# Mutational variants of a nanobody designed against a 3-hydroxyacyl-CoA dehydrogenase domain

The target was a 3-hydroxyacyl-CoA dehydrogenase NAD binding domain-containing protein from Pseudomonadota, possibly represented here by a single domain.

Target sequence: MNTIKPQDVRQVTCVGAGTIGSGWAAYFLSRGLEVTATDPALDAETRLRTNIDDAWPKLERLGLSPGASRDRLRFV

Starting nanobody (VHH) sequence: QVQLQESGGGLVQPGGSLRLSCAASGDVTRDTVIGWYRQAPGHQRELVAVKFTEDFTNYTESVKGRFTISRDNARKMVYLQMNSLKPEDTAVYYCNALKLVRRSDRFRMYQYWGQGTQVTVSS

The site comprised target helices spanning T19–R31 and A55–L62, a strand containing Q7–V9, and adjoining loops. Nothing was assayed, and all structures and binding effects were model predictions. Each variant was made from, and compared with, the best design so far, termed the working design. Numbering is sequential along each chain and follows no antibody scheme.

## 1. N58Y and L98T

Binder N58 (CDR2) rested against target T19 and hydrogen-bonded to its backbone, while L98 (CDR3) packed against target W24. After N58Y and L98T, predicted affinity was lower, and the starting design was kept.

Y58 reached target T19, I20 and G23 without the hydrogen bond. T98 still touched target W24, but framework L47 no longer did. Smaller, more polar threonine may have covered that tryptophan less well, although neither mutation was isolated.

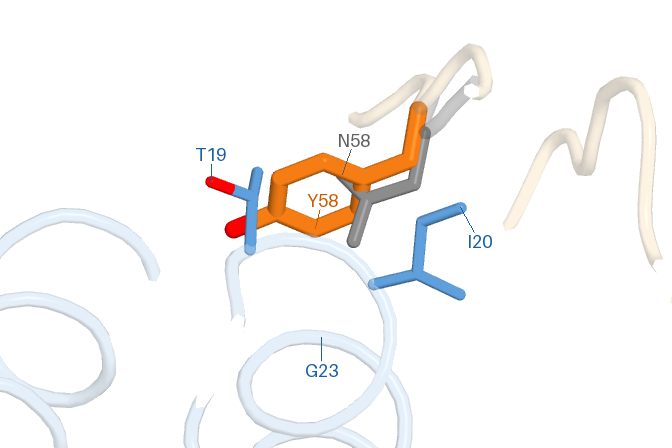
Binder N58Y beside target T19, I20 and G23, with the old side chain gray, the new one orange and target residues blue. Here and below, any dashes link polar atoms that lie close in one sampled model; only those that persist from model to model count as bonds in the text.

## 2. D105G, R106G and F107Y

In CDR3, D105 grazed target R10, and R106 lay against that like charge. F107 made a backbone hydrogen bond with target V9 and contacted target R31, G32 and L33. Together, the mutations brought essentially no predicted change and were not adopted.

G105 hydrogen-bonded through its backbone to target R10, while G106 made little contact. Y107 kept the V9 bond and added one to the target R31 backbone, but binder R102 lost its bond to target P66. Gains and losses may have cancelled.

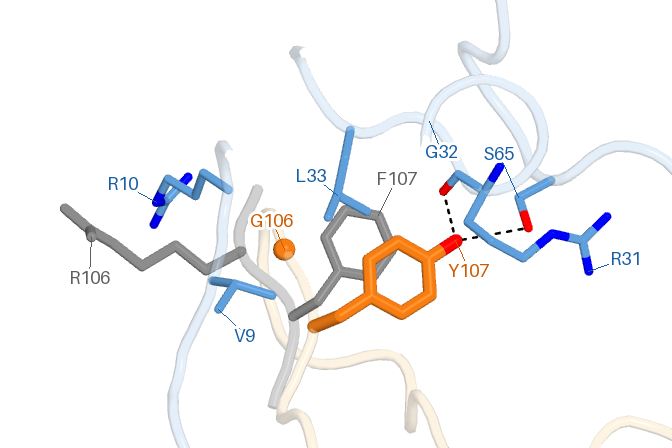
Binder F107Y and R106G near target V9, R10, R31, G32 and L33.

## 3. N58S and R108I

Binder N58 hydrogen-bonded to target T19, and R108 (CDR3) contacted target P6 and formed a salt bridge with target D8. Predicted affinity showed no clear departure from the working design, which was retained.

S58 touched target T19 and I20 without the hydrogen bond, and I108 lay against target P6 and D8. Binder R106 took over the salt bridge, which may have compensated for the missing arginine.

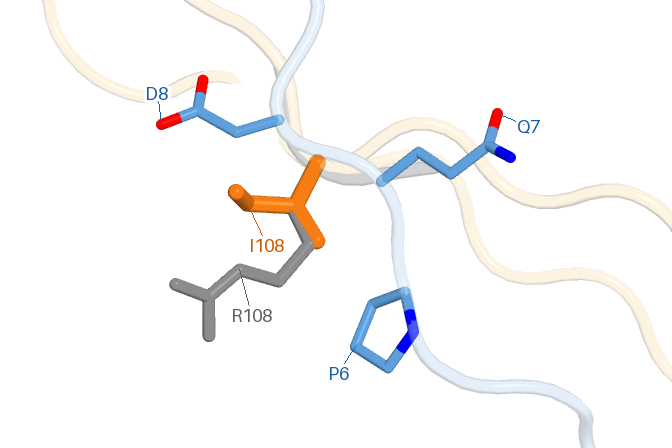
Binder R108I beside target P6, Q7 and D8.

## 4. V33F and R106E

Binder V33 (CDR1) sat against target W24 and Y27, and R106 against target R10. In terms of predicted binding, the pair was a large step backward and was discarded.

No reliable pose emerged. Glutamate should in principle complement target R10, so crowding by the larger F33 was a plausible but unproven cause.

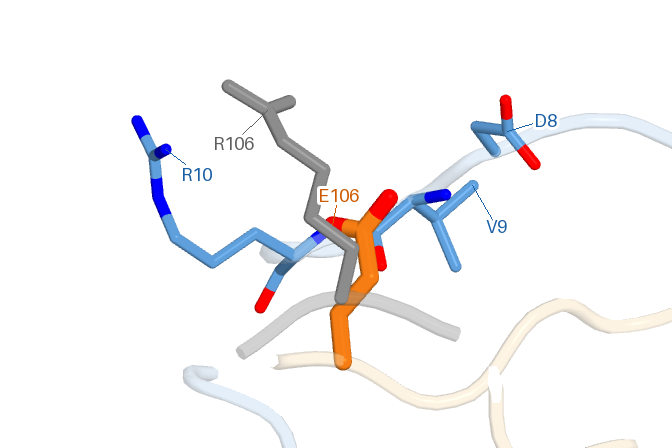
Binder R106E, overlaid on the earlier pose, near target D8, V9 and R10.

## 5. F52I and M109Y

Binder F52 (CDR2) covered target G23, W24 and Y27. M109 (CDR3) paired backbones with target Q7 and touched target F28. With F52I and M109Y introduced, computed affinity fell sharply, and both were dropped.

The complex could not be placed with confidence. Isoleucine may have lacked the flat surface suited to this helix face, or tyrosine may not have fitted where flexible methionine had.

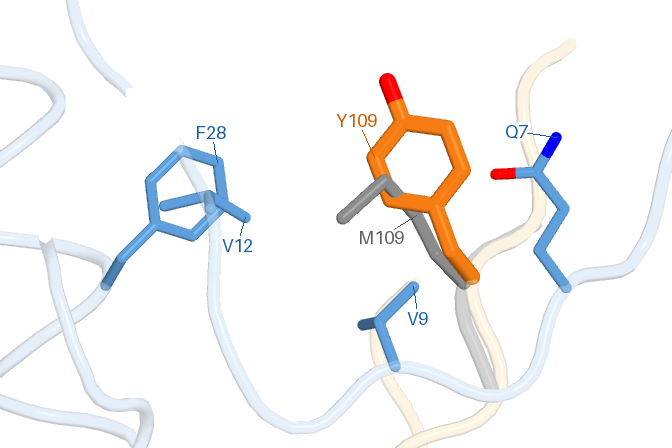
Binder M109Y with target Q7, V9, V12 and F28.

## 6. L98G, F107Y and Y110P

Binder L98 contacted target W24, F107 bonded to the target V9 backbone, and Y110 (CDR3) rested on target P6. Predicted binding worsened, leaving the working design unchanged.

The pose shifted. G98 and P110 made no steady contact, and Y107 touched target V9 and L33 without the backbone bond. Because F107Y was tolerated in variant 2, the likelier causes were the missing side chain at 98 and a proline that could distort the paired strand.

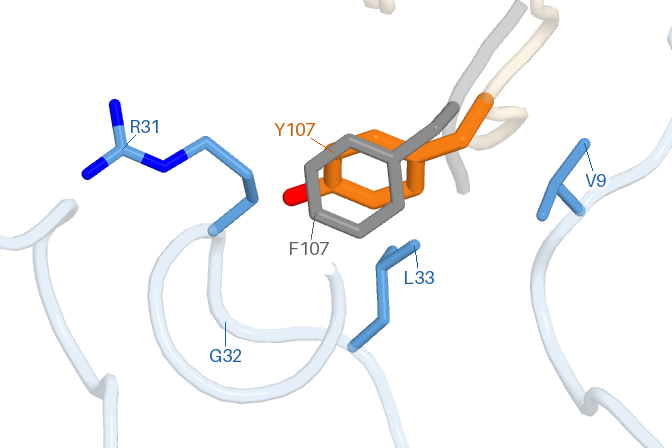
Binder F107Y near target V9, R31, G32 and L33.

## 7. D31F, R102F and Y112T

Binder D31 (CDR1) hydrogen-bonded through its backbone to target Y27. In CDR3, R102 contacted target P66 and bonded to its backbone, while Y112 skimmed target N2 and T3. The predicted affinity was far lower, and the variant was set aside.

No dependable pose was obtained. Phenylalanine could not supply the arginine's hydrogen bond, but variant 2 had lost that bond without penalty, so this was an incomplete explanation.

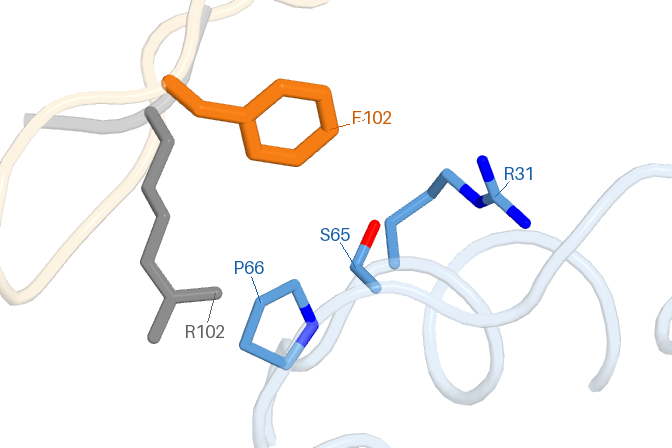
Binder R102F, overlaid on the earlier pose, near target R31, S65 and P66.

## 8. D55N, F56R and D105R

In CDR2, D55 touched target K58 and formed a salt bridge with target R61, while F56 nestled among target G23, A55, K58 and L59. Binder D105 lay just within reach of target R10. This variant was a large predicted regression and was not pursued.

Its placement was uncertain. Every mutation made the binder more positive near basic target residues, and R56 put a charge into a largely nonpolar pocket. Either effect could have been responsible.

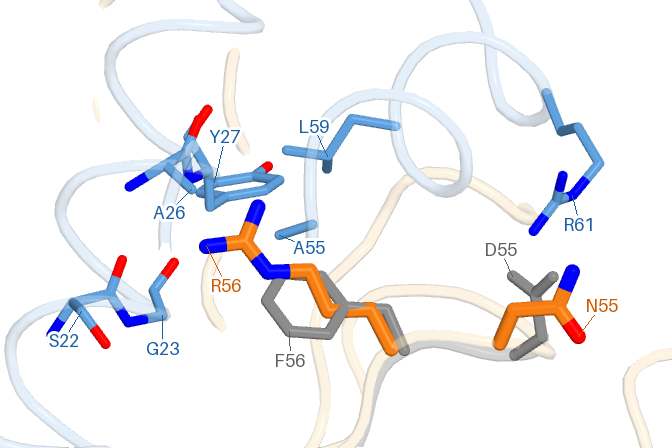
Binder F56R and D55N, overlaid on the earlier pose, near target G23, A55, L59 and R61.

## 9. R102L and D105Y

Binder R102 bonded to the target P66 backbone, and D105 only brushed target R10. Computed affinity showed a steep decline from the working design, which stayed in place.

There was no credible pose to inspect. Both mutations removed charges from CDR3 and might have altered its conformation, but the earlier contacts did not settle the cause.

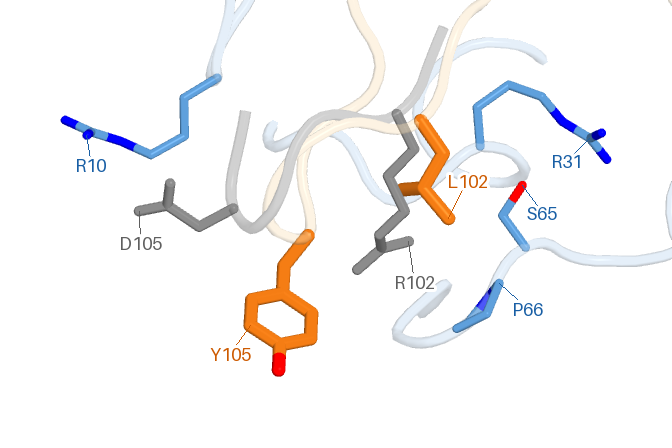
Binder R102L and D105Y, overlaid on the earlier pose, near target R10, R31, S65 and P66.

## 10. V50Y, L100Y and F107R

Binder V50 (CDR2) contacted target W24, L100 (CDR3) contacted target F28 and R31, and F107 lay along target V9 and R31–L33. For predicted binding, the combination was a major setback and was rejected.

The model found no convincing arrangement. Tyrosines may have overfilled the spaces occupied by valine and leucine, and R107 might also have been repelled by target R31.

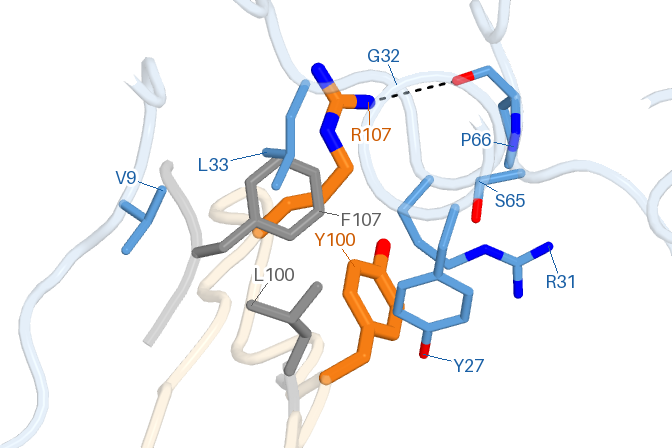
Binder F107R and L100Y with target V9, Y27, R31, G32 and L33.

## 11. N58H, R102L and D105Q

Binder N58 and R102 bonded to the backbones of target T19 and P66, respectively, and D105 had marginal contact with target R10. With these mutations, modelled affinity dropped steeply, and none was kept.

The pose was unresolved. Variants 7, 9 and 11 all replaced R102 with a hydrophobic residue, suggesting a role for the arginine, although it was never changed alone.

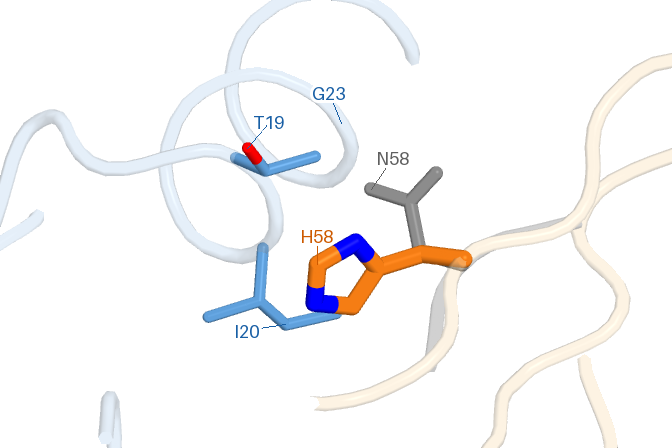
Binder N58H beside target T19, I20 and G23.

## 12. N58L and R106W

Binder N58 hydrogen-bonded to target T19, and R106 sat close to the like-charged target R10. Predicted binding improved, and this variant became the working design.

L58 packed against target I20 and G23, and W106 against target D8. Binder L47 lost contact with target W24, and Q111 with target I4. Nonpolar packing at 58 and relief of repulsion at 106 may both have helped, although removing R106 had brought no net gain in variant 2.

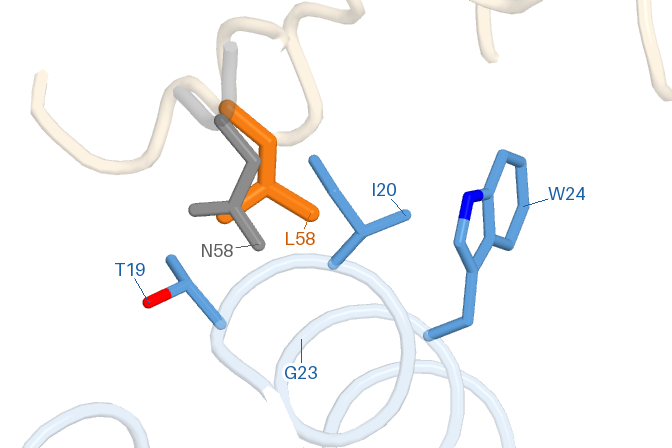
Binder N58L with target T19, I20, G23 and W24.

## 13. F52K, L100W and F107K

Binder F52 covered target G23, W24 and Y27; L100 now touched target Y27, F28 and R31; and F107 lay along target V9 and R31–L33. After these mutations, expected affinity was much lower, so variant 12 remained the working design.

No trustworthy pose resulted. Burying lysine against the aromatic helix face was probably costly, and tryptophan may have been too large at 100.

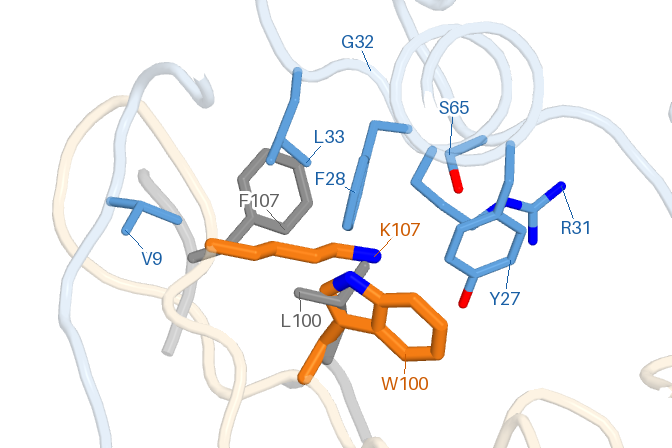
Binder F107K and L100W, overlaid on the earlier pose, near target V9, Y27, F28, R31 and L33.

## 14. V33L and L100F

Binder V33 contacted target Y27, and L100 contacted target Y27, F28 and R31. The pair was a pronounced predicted regression and was not carried forward.

L33 reached target W24 and Y27, while F100 touched target F28, R31 and L33. These contacts did not explain the loss. Strain from larger side chains was possible, consistent with variants 4, 10 and 13.

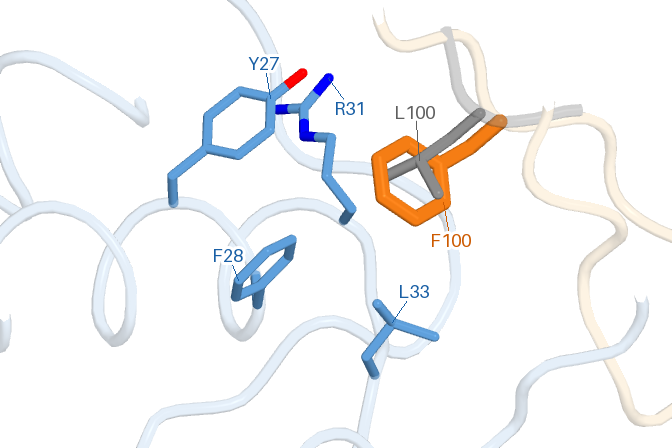
Binder L100F among target Y27, F28, R31 and L33.

## 15. R30I, I34V and L98F

In CDR1, R30 now only grazed target R61 and L62, and I34 had no steady target contact. Binder L98 touched target W24. Predicted affinity showed an improvement, making this variant the working design.

F98 spanned target W24, Y27 and F28, while binder L100 exchanged target Y27 and F28 for L33. Neither I30 nor V34 made steady contact. Aromatic packing by F98 was therefore the likeliest contributor, although indirect CDR1 effects could not be excluded.

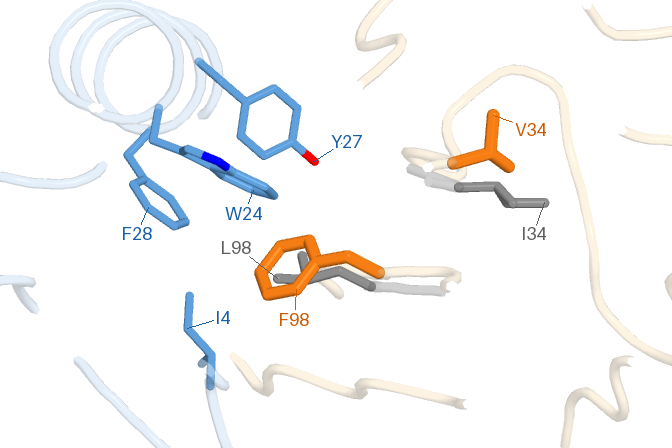
Binder L98F and I34V, shown with target I4, W24, Y27 and F28.

## 16. D31R and F107K

Binder D31 lightly touched target Y27 and L62, and F107 retained its contacts with target V9 and R31–L33. In terms of predicted binding, the pair was neither a clear gain nor a loss, and it was not adopted.

Binder R31 bonded to the target L62 backbone but approached the like charge of target R31, possibly offsetting the benefit. K107 kept the V9 bond and added one to the target R31 backbone. This tolerance of lysine pointed to F52K or L100W as the likelier problem in variant 13.

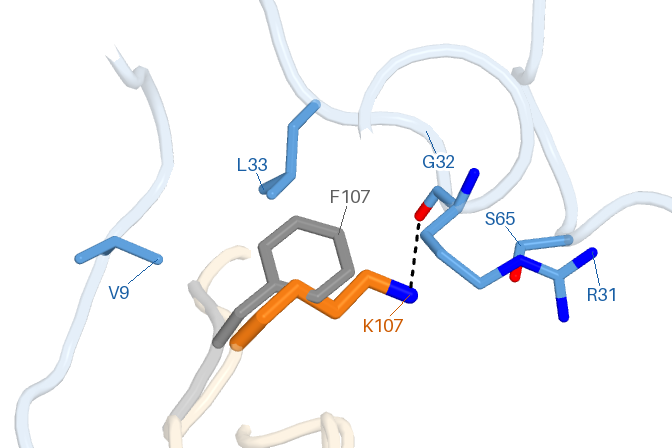
Binder F107K near target V9, R31, G32 and L33.

## Final design and target preferences

The best design was variant 15, carrying R30I, I34V, N58L, L98F and R106W. It had a confidently modelled interface and was predicted to bind far better than the starting nanobody.

Final sequence: QVQLQESGGGLVQPGGSLRLSCAASGDVTIDTVVGWYRQAPGHQRELVAVKFTEDFTLYTESVKGRFTISRDNARKMVYLQMNSLKPEDTAVYYCNAFKLVRRSDWFRMYQYWGQGTQVTVSS

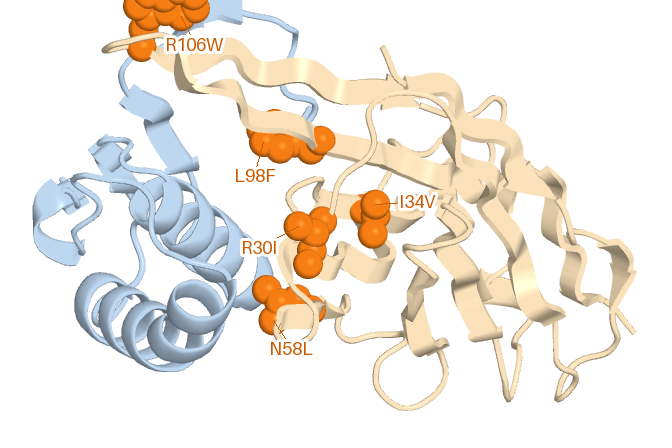
The final complex, with the target pale blue, the binder pale orange and side chains differing from the start as orange spheres.

The predictions favored nonpolar coverage of target W24, Y27 and F28, using aromatic binder residues at 52 and 98 and compact aliphatic ones at 33, 50 and 100. They also favored binder F56 in the pocket by target A55 and L59, and leucine at 58 against target T19 and I20.

Along the target strand, binder 107 and 109 paired backbones with V9 and Q7, and 107 tolerated tyrosine or lysine. Uncharged W106 lay against target D8 and R10. At the edges, binder D55, D105 and R108 formed salt bridges with target R61, R10 and D8, respectively, and R102 bonded to target P66.

The predictions disfavored enlarging binder 33, 50 or 100, shrinking 98, placing charge at 52 or 56, introducing proline at 110, and making 102 hydrophobic. Because every variant combined mutations, these position-level preferences remained inferences.